# Shaping a minibinder against LolD

A lone tyrosine sits in a loop of the surface we are looking at, sharing the site with hydrophobic side chains and a pair of neighbouring aspartates. The surface belongs to Clostridium LolD, the ATP-binding protein of the lipoprotein-releasing system.

Here is the target: MKVIGLKDIKKIYGKKDYETVALQSIDLEISEGESIAIMGTSGSGKSTLLNILGCLDTQTSGSYFFNGNSINTFKEKELAKLRNSSFGFIVQSFALIDDFTVYENVVIPLDYSKNKKKKSEVINLLKKLGIDEKINKTPKELSGGQCQRVAIARALVNDPEVILADEPTGSLDGRTGQEIMNILLDLNKKGKTLIIVTHDLNIAKQCYRIVNIVDGKIIN

And here is our starting binder, 64 residues forming three helices and a tail: MSEEKKALKKIFKELLKSPELSYEEKLEILKNIIDSLKDPELKEIAEKFKEFVKYAPFGKSKKR

The two are predicted to dock like this:
Amino acid sequence: MKVIGLKDIKKIYGKKDYETVALQSIDLEISEGESIAIMGTSGSGKSTLLNILGCLDTQTSGSYFFNGNSINTFKEKELAKLRNSSFGFIVQSFALIDDFTVYENVVIPLDYSKNKKKKSEVINLLKKLGIDEKINKTPKELSGGQCQRVAIARALVNDPEVILADEPTGSLDGRTGQEIMNILLDLNKKGKTLIIVTHDLNIAKQCYRIVNIVDGKIIN
Amino acid sequence: MSEEKKALKKIFKELLKSPELSYEEKLEILKNIIDSLKDPELKEIAEKFKEFVKYAPFGKSKKR
């Protein structure tokens, strides 16, 4: 079953006189439970594509289907609900708040939802990621690998079906980076759909499928 | 750190915790603050909060 379907996706930035075409015509289908690597150089459109896939940005034209349903007409509230429930993001910078504890970084977004997620449920998630002993630490007290495990916990806190990772090992040494990849691949093995943007072939070849993007186009 | 840094961080923490502001409203407010800041260190702090809002799984506003 296809979890995501993109048809003729185009993304254009800027005004009519100074437009930048970030994505030219993207056709892409992603199956439920698939692991897919999107490879490309800086400026290829790979991060733009990931942002559209995760509903952090919207296409200029084309059709986006999520679980077979068109989301082209979704308004801000509908997109927010989709992002909250269906997508988890992991990025190279970790995107953590240095002044918050591990626990706070993971749960603060839940204050919005109808969340009754108990502290014990969050601790169990952190335990599975091997960072429960760090629950009261701040990111400044953590290694890069530990920071990324906290970011993974945050991405998983609402039990999303799709995990999107933008250069998830780019700030990490090779051994630590592979530990993070093994965590992501394990989540995929357990049924999560995994989408990784990377320029690193060693990372990409661990996914089920590689898609190459050059100058805003998927190439064969 | 400066009193300005402390005040700014407090405002950002309150922004993140406010259930009355949607994902998009939080991002817009942070963008406007970043665009108005001159101090590179304050801009960096604000950018980290903006990144958190962008990638964390915030939900829709709970306004009544």

The structures and binding effects we discuss are all computed, not measured. Each mutant is built from the best design so far, the parent, and compared with it. Mutations are always in the binder.

## 1. Y23I+K26W

With Y23I+K26W, the modelled interaction gets much weaker. In the binder's second helix, Tyr23 rests against target Arg83, and Lys26 hydrogen-bonds to that loop tyrosine, target Tyr112. Isoleucine hardly reaches the arginine, and tryptophan finds no lasting partner, so the helix seems to lose its footing. We keep the starting design.

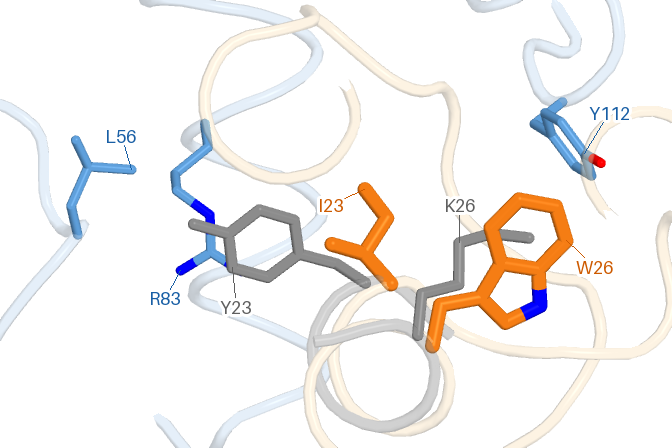
Y23I+K26W near target Leu56, Arg83 and Tyr112, with old side chains gray, new ones orange and target residues blue. Dashes in these pictures mark polar contacts in a single prediction; some don't hold up in repeat predictions, and the text doesn't count them.

## 2. Y23W+F49Y

Y23W+F49Y is expected to help. Binder Trp23 keeps the contact with target Arg83 and also reaches target Leu56, while Tyr49, in the binder's third helix, lies against target Ile97 as phenylalanine did. A broad indole ring suits both arginine and leucine, which may explain the gain, though neither mutation is tested alone. This becomes the parent.

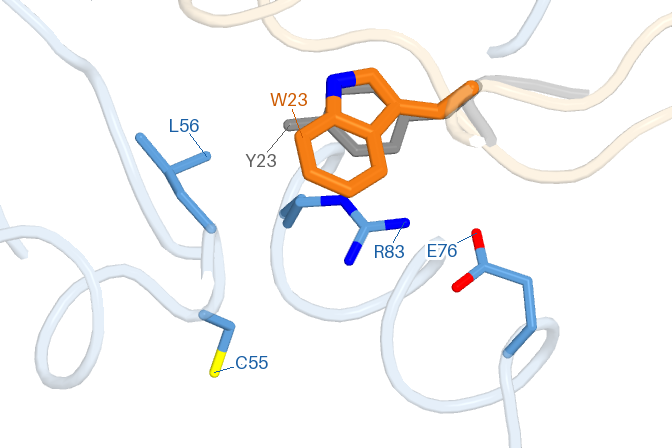
Y23W beside target Leu56, Glu76 and Arg83.

## 3. P19W+F52W

P19W+F52W makes the modelled interaction far weaker. Binder Phe52 sits among target Ile97, Asn105, Ile108 and Arg154. Tryptophan keeps only the isoleucines, although it adds a hydrogen bond to the backbone of target Ala95. Trp19, in a binder loop, meets target Lys81 and Tyr112. The whole binder shifts, suggesting that the added bulk fits poorly, and we discard both mutations.

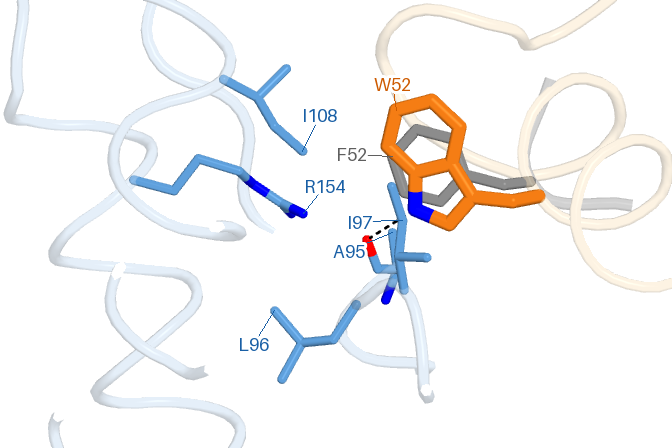
F52W among target Ala95, Ile97, Ile108 and Arg154, with the parent overlaid on the new pose.

## 4. Y49F+E51N+P57Y

Next comes Y49F+E51N+P57Y, which is expected to hurt. Binder Phe49 still touches target Ile97, but binder Asn51 lacks the glutamate's hydrogen bond to target Ser93. In the tail, position 57 leaves target Asn84 and Pro109 for Ile108 and Tyr112. The new contacts apparently fail to repay the losses, and the parent stays.

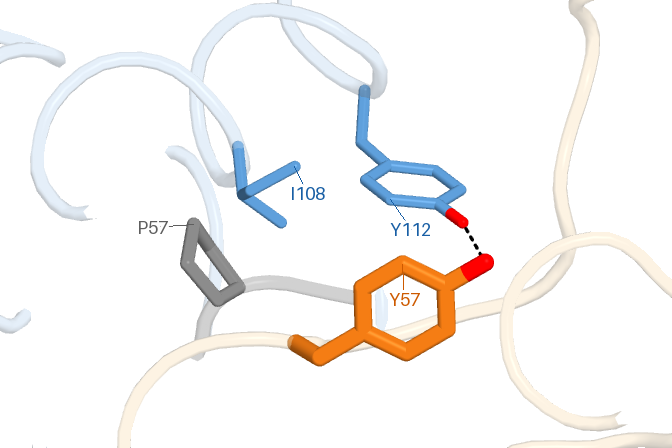
P57Y with target Ile108 and Tyr112, the parent superimposed on the new pose.

## 5. K48N+G59F

The modelled interaction weakens sharply with K48N+G59F. Binder position 48 trades a salt bridge with target Asp98 for hydrogen bonds to that residue and the nearby backbone. Phe59, in the binder's tail, leans on target Tyr112. These look reasonable locally, but the binder moves and its Leu16 leaves target Phe100, which may be the greater cost. Neither mutation is kept.

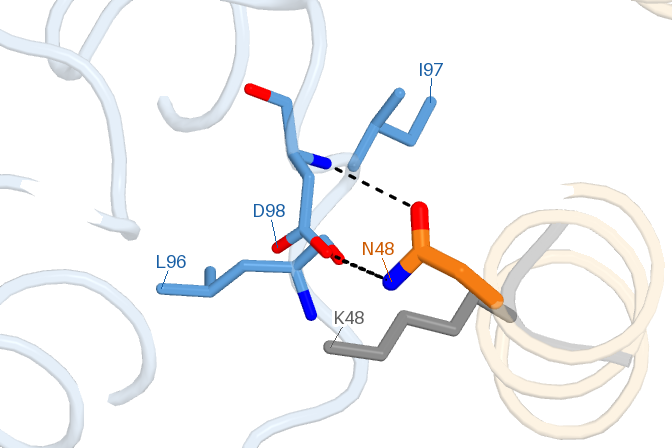
K48N beside target Leu96, Ile97 and Asp98.

## 6. K9G+E24I

K9G+E24I is expected to hurt, so the parent stands. Binder Ile24 removes a negative charge close to target Glu76, which sounds useful. But binder Gly9 gives up the salt bridge to target Asp99, and glycine tends to destabilize helices. Those costs plausibly outweigh any relief from repulsion.

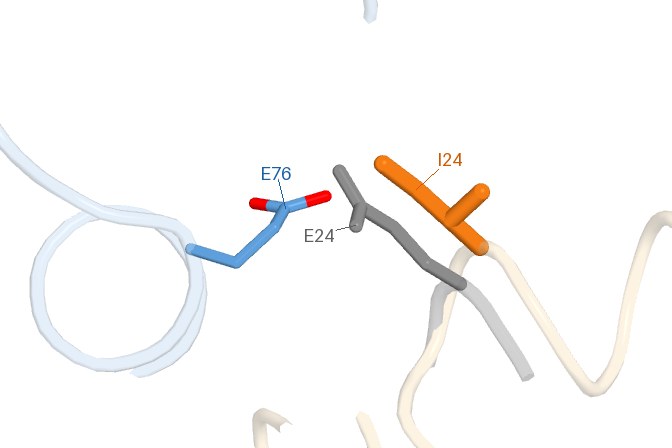
E24I next to target Glu76.

## 7. W23R+F52N+P57N

With W23R+F52N+P57N, we get a weaker modelled interaction. Binder Arg23 still reaches target Leu56 but puts a positive charge beside target Arg83. Binder Asn52 bonds to the backbone of target Ala95 while losing much of the ring's packing, including target Ile108. Binder Asn57 turns from target Asn84 to Tyr112. Repulsion and lost packing may both contribute, and we keep the parent.

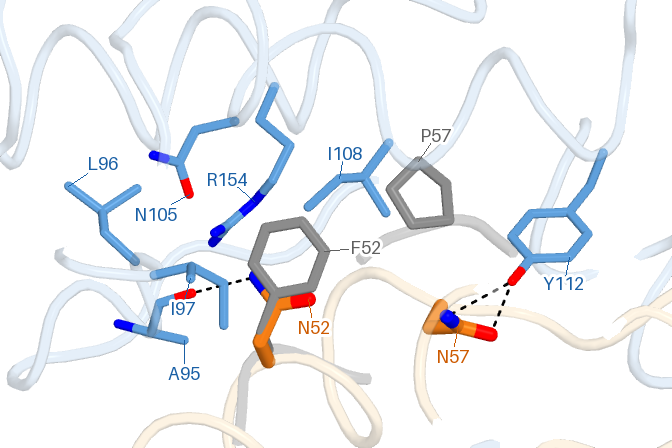
F52N+P57N with target Ala95, Ile97, Ile108 and Tyr112.

## 8. L16M+E51Q

L16M+E51Q is expected to hurt, conservative as it looks. Binder Met16 leaves the ring of target Phe100, though its backbone bonds to target Tyr112. Binder Gln51 loses the hydrogen bond to target Ser93, and the salt bridge to target Asp99 also disappears. Small losses seem to add up, so the parent is unchanged.

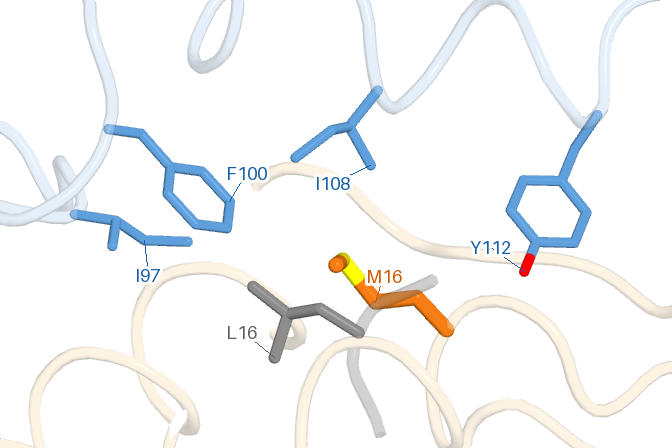
L16M amid target Ile97, Phe100, Ile108 and Tyr112.

## 9. Y49R+F52H+K54R

Y49R+F52H+K54R leaves the modelled interaction much weaker. In the parent, the rings at 49 and 52 both cover target Ile97, and Lys54 lies against target Leu56. More polar groups probably suit that isoleucine poorly, but the mutant cannot be placed reliably, so we have no new contacts to inspect. We set it aside.

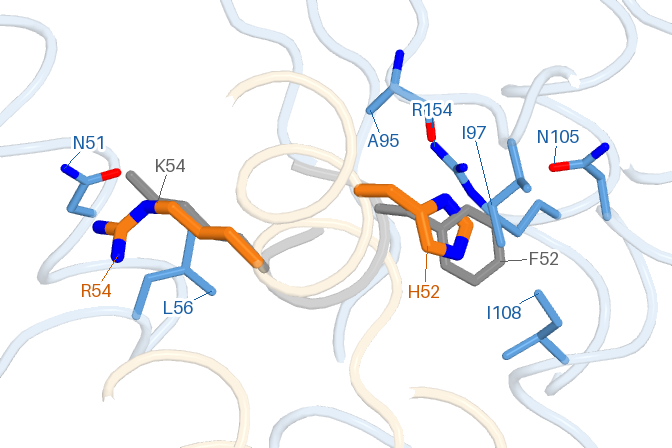
F52H+K54R with target Leu56, Ile97, Ile108 and Arg154.

## 10. K48Q+F52T+S61K

The modelled interaction gets stronger with K48Q+F52T+S61K. Binder Gln48 replaces a salt bridge with hydrogen bonds to the side chain and backbone of target Asp98. Binder Thr52 bonds to the backbone of target Ala95 while retaining target Ile97 and Ile108. Binder Lys61 only grazes the target.

Asparagines at 48 and 52 make similar bonds in the losing mutants we have seen, so the advantage may lie in combining those bonds with packing. We cannot divide the credit, and all three mutations enter the parent.

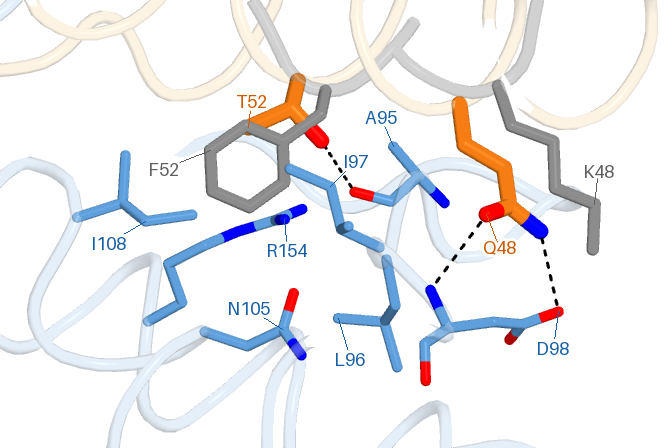
K48Q+F52T with target Ala95, Ile97, Asp98 and Ile108.

## 11. K9R+K38D

K9R+K38D leaves the modelled interaction essentially unchanged. Binder Arg9 preserves the salt bridge to target Asp99, and binder position 38 has no persistent target contact before or after. Either positive side chain seems to serve here. The parent remains as it is.

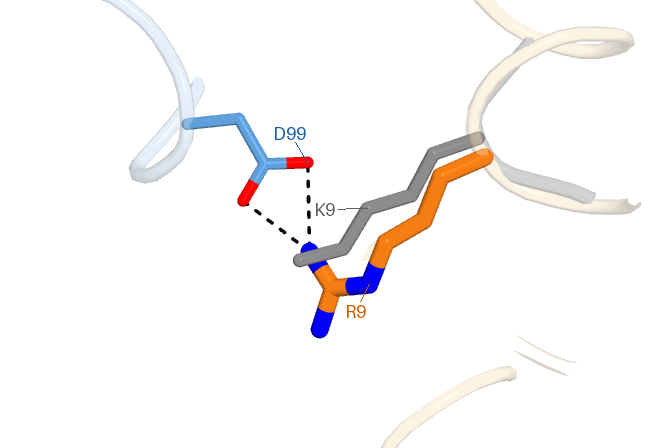
K9R beside target Asp99.

## 12. E51G+K54L

E51G+K54L is expected to hurt badly. Binder Leu54 touches target Leu56, as the lysine does in the parent, but binder Gly51 loses the bond to target Ser93 and most contact with Ala95. Glycine may also loosen the third helix, which presents much of the interface. We drop both mutations.

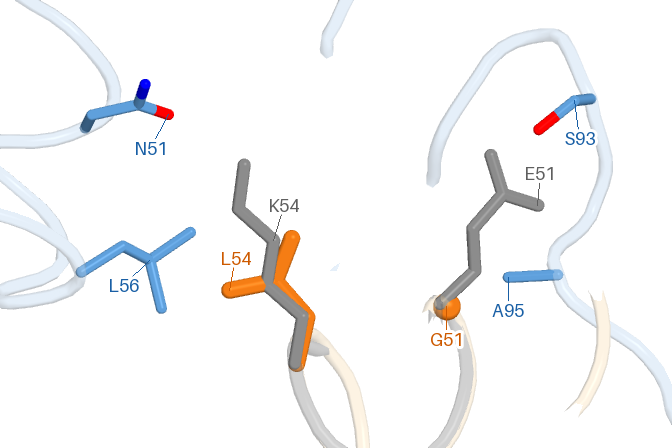
E51G+K54L near target Leu56, Ser93 and Ala95.

## 13. E51R+G59L

For E51R+G59L, the predicted effect is roughly neutral. Binder Arg51 stays against target Ala95 without bonding to Ser93. Binder Leu59 exchanges a backbone bond with target Ile108 for packing against target Ala80, Lys81 and Asn84. Gains may offset losses, so the serine bond looks dispensable in this setting. We stay with the parent.

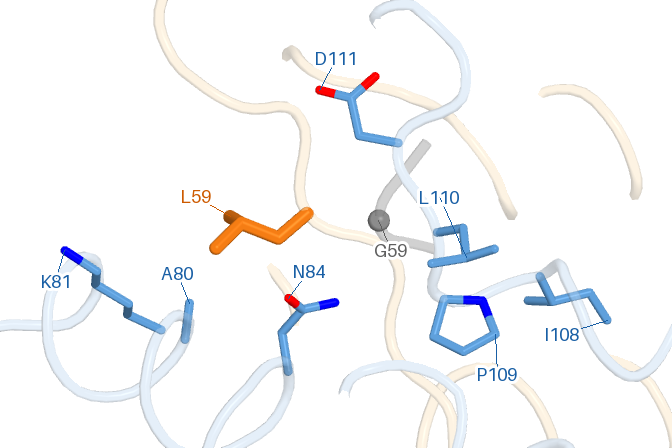
G59L among target Ala80, Lys81, Asn84 and Ile108.

## 14. K9R+W23Y+F58V

K9R+W23Y+F58V greatly weakens the modelled interaction. Binder Tyr23 keeps target Leu56 but loses Arg83, and binder Val58 moves from target Ile108 toward Ala80, Lys81 and Asn84. The salt bridge from binder position 9 switches to target Glu104. The binder as a whole is displaced, so blame is hard to assign, and nothing carries forward.

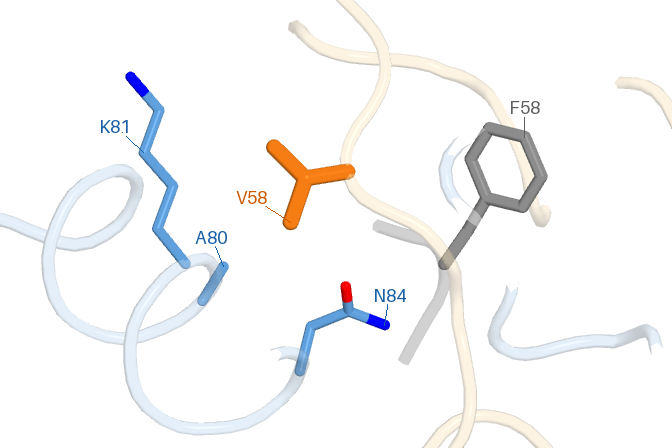
F58V near target Ala80, Lys81 and Asn84, with the parent overlaid on the new pose.

## 15. P57G+F58V+K62V

P57G+F58V+K62V is expected to help. Binder Gly57 makes a backbone hydrogen bond to target Asn84, and binder Val58 now leaves target Ile108 for Tyr112. Binder position 62, previously unengaged, pairs backbone to backbone with target Asp111 and nestles against Tyr112 and Ser113. Replacing the rigid proline may let the tail settle along this loop. Notice how the same F58V lands differently in different company. This is our new parent.

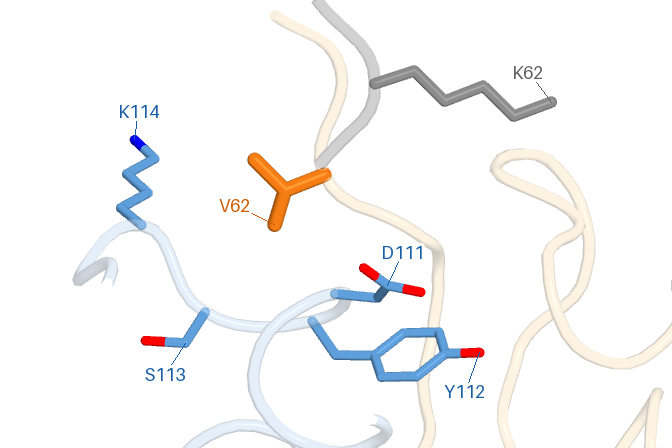
K62V alongside target Asp111, Tyr112 and Ser113, with the previous parent overlaid on the new pose.

## 16. Y49V+E51T+G59M

The modelled interaction gets weaker with Y49V+E51T+G59M. Binder Tyr49 spans target Ile97 and Phe100, whereas valine reaches only the isoleucine, and binder Thr51 loses the bond to target Ser93. Both replacements are beta-branched, which helices tolerate poorly. Binder Met59 gains packing around target Ala80 and Tyr112, apparently too little to compensate. The parent holds.

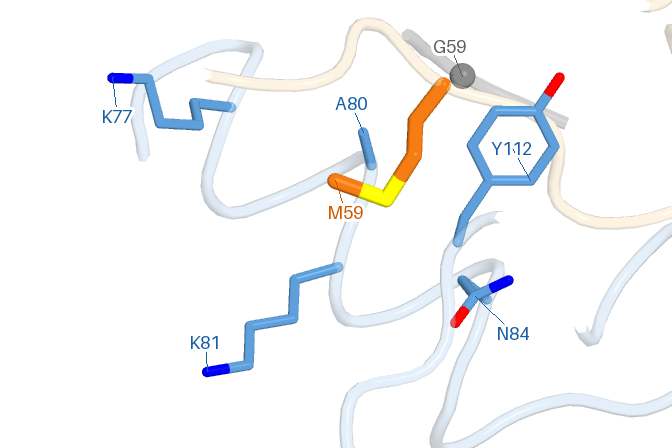
G59M with target Ala80, Lys81, Asn84 and Tyr112.

## 17. L16R+Y49F+Y55N

L16R+Y49F+Y55N is expected to hurt severely. In the parent, Leu16 and Tyr49 meet target Phe100, while Tyr55 covers target Leu56, Phe89 and Val91. No dependable arrangement emerges for the mutant, so we can only infer that arginine and asparagine are poor substitutes on these hydrophobic surfaces. We retain the parent.

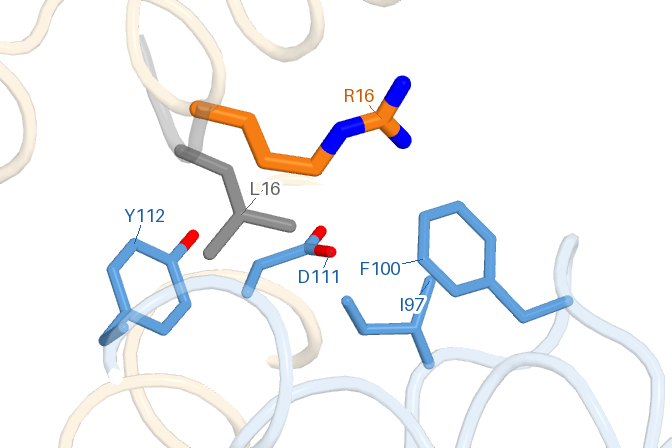
L16R near target Ile97, Phe100 and Tyr112, with the mutant laid onto the parent's pose.

## What the predictions favor

The best design is mutant 15, whose modelled interaction is much stronger than the starting binder's. It carries Y23W+K48Q+F49Y+F52T+P57G+F58V+S61K+K62V.

Its sequence is: MSEEKKALKKIFKELLKSPELSWEEKLEILKNIIDSLKDPELKEIAEQYKETVKYAGVGKKVKR

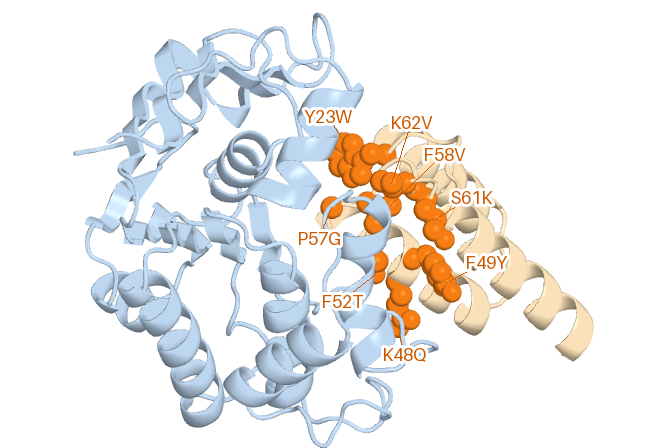
The final complex, with the target pale blue, the binder pale orange and side chains that differ from the start as orange spheres.

So what does this target want? Every mutation arrives with others, so our preferences for single positions are inferences. The predictions favor hydrophobic cover: binder Trp23 across target Leu56 and Arg83, binder Tyr55 over target Leu56, Phe89 and Val91, and binder Leu16 and Tyr49 on the patch formed by target Ile97 and Phe100.

Around that cover, they favor polar side chains that also pack: glutamine at binder position 48 for target Asp98, threonine at 52 for the backbone of target Ala95, glutamate at 51 for target Ser93, and a positive charge at 9 for target Asp99. In the tail, they favor glycine at 57, with valines at 58 and 62 against target Tyr112.

They argue against glycine at helical contact positions, extra bulk at binder position 52, a positive charge facing target Arg83, and charged or small polar replacements for the side chains that cover the target's hydrophobic patches.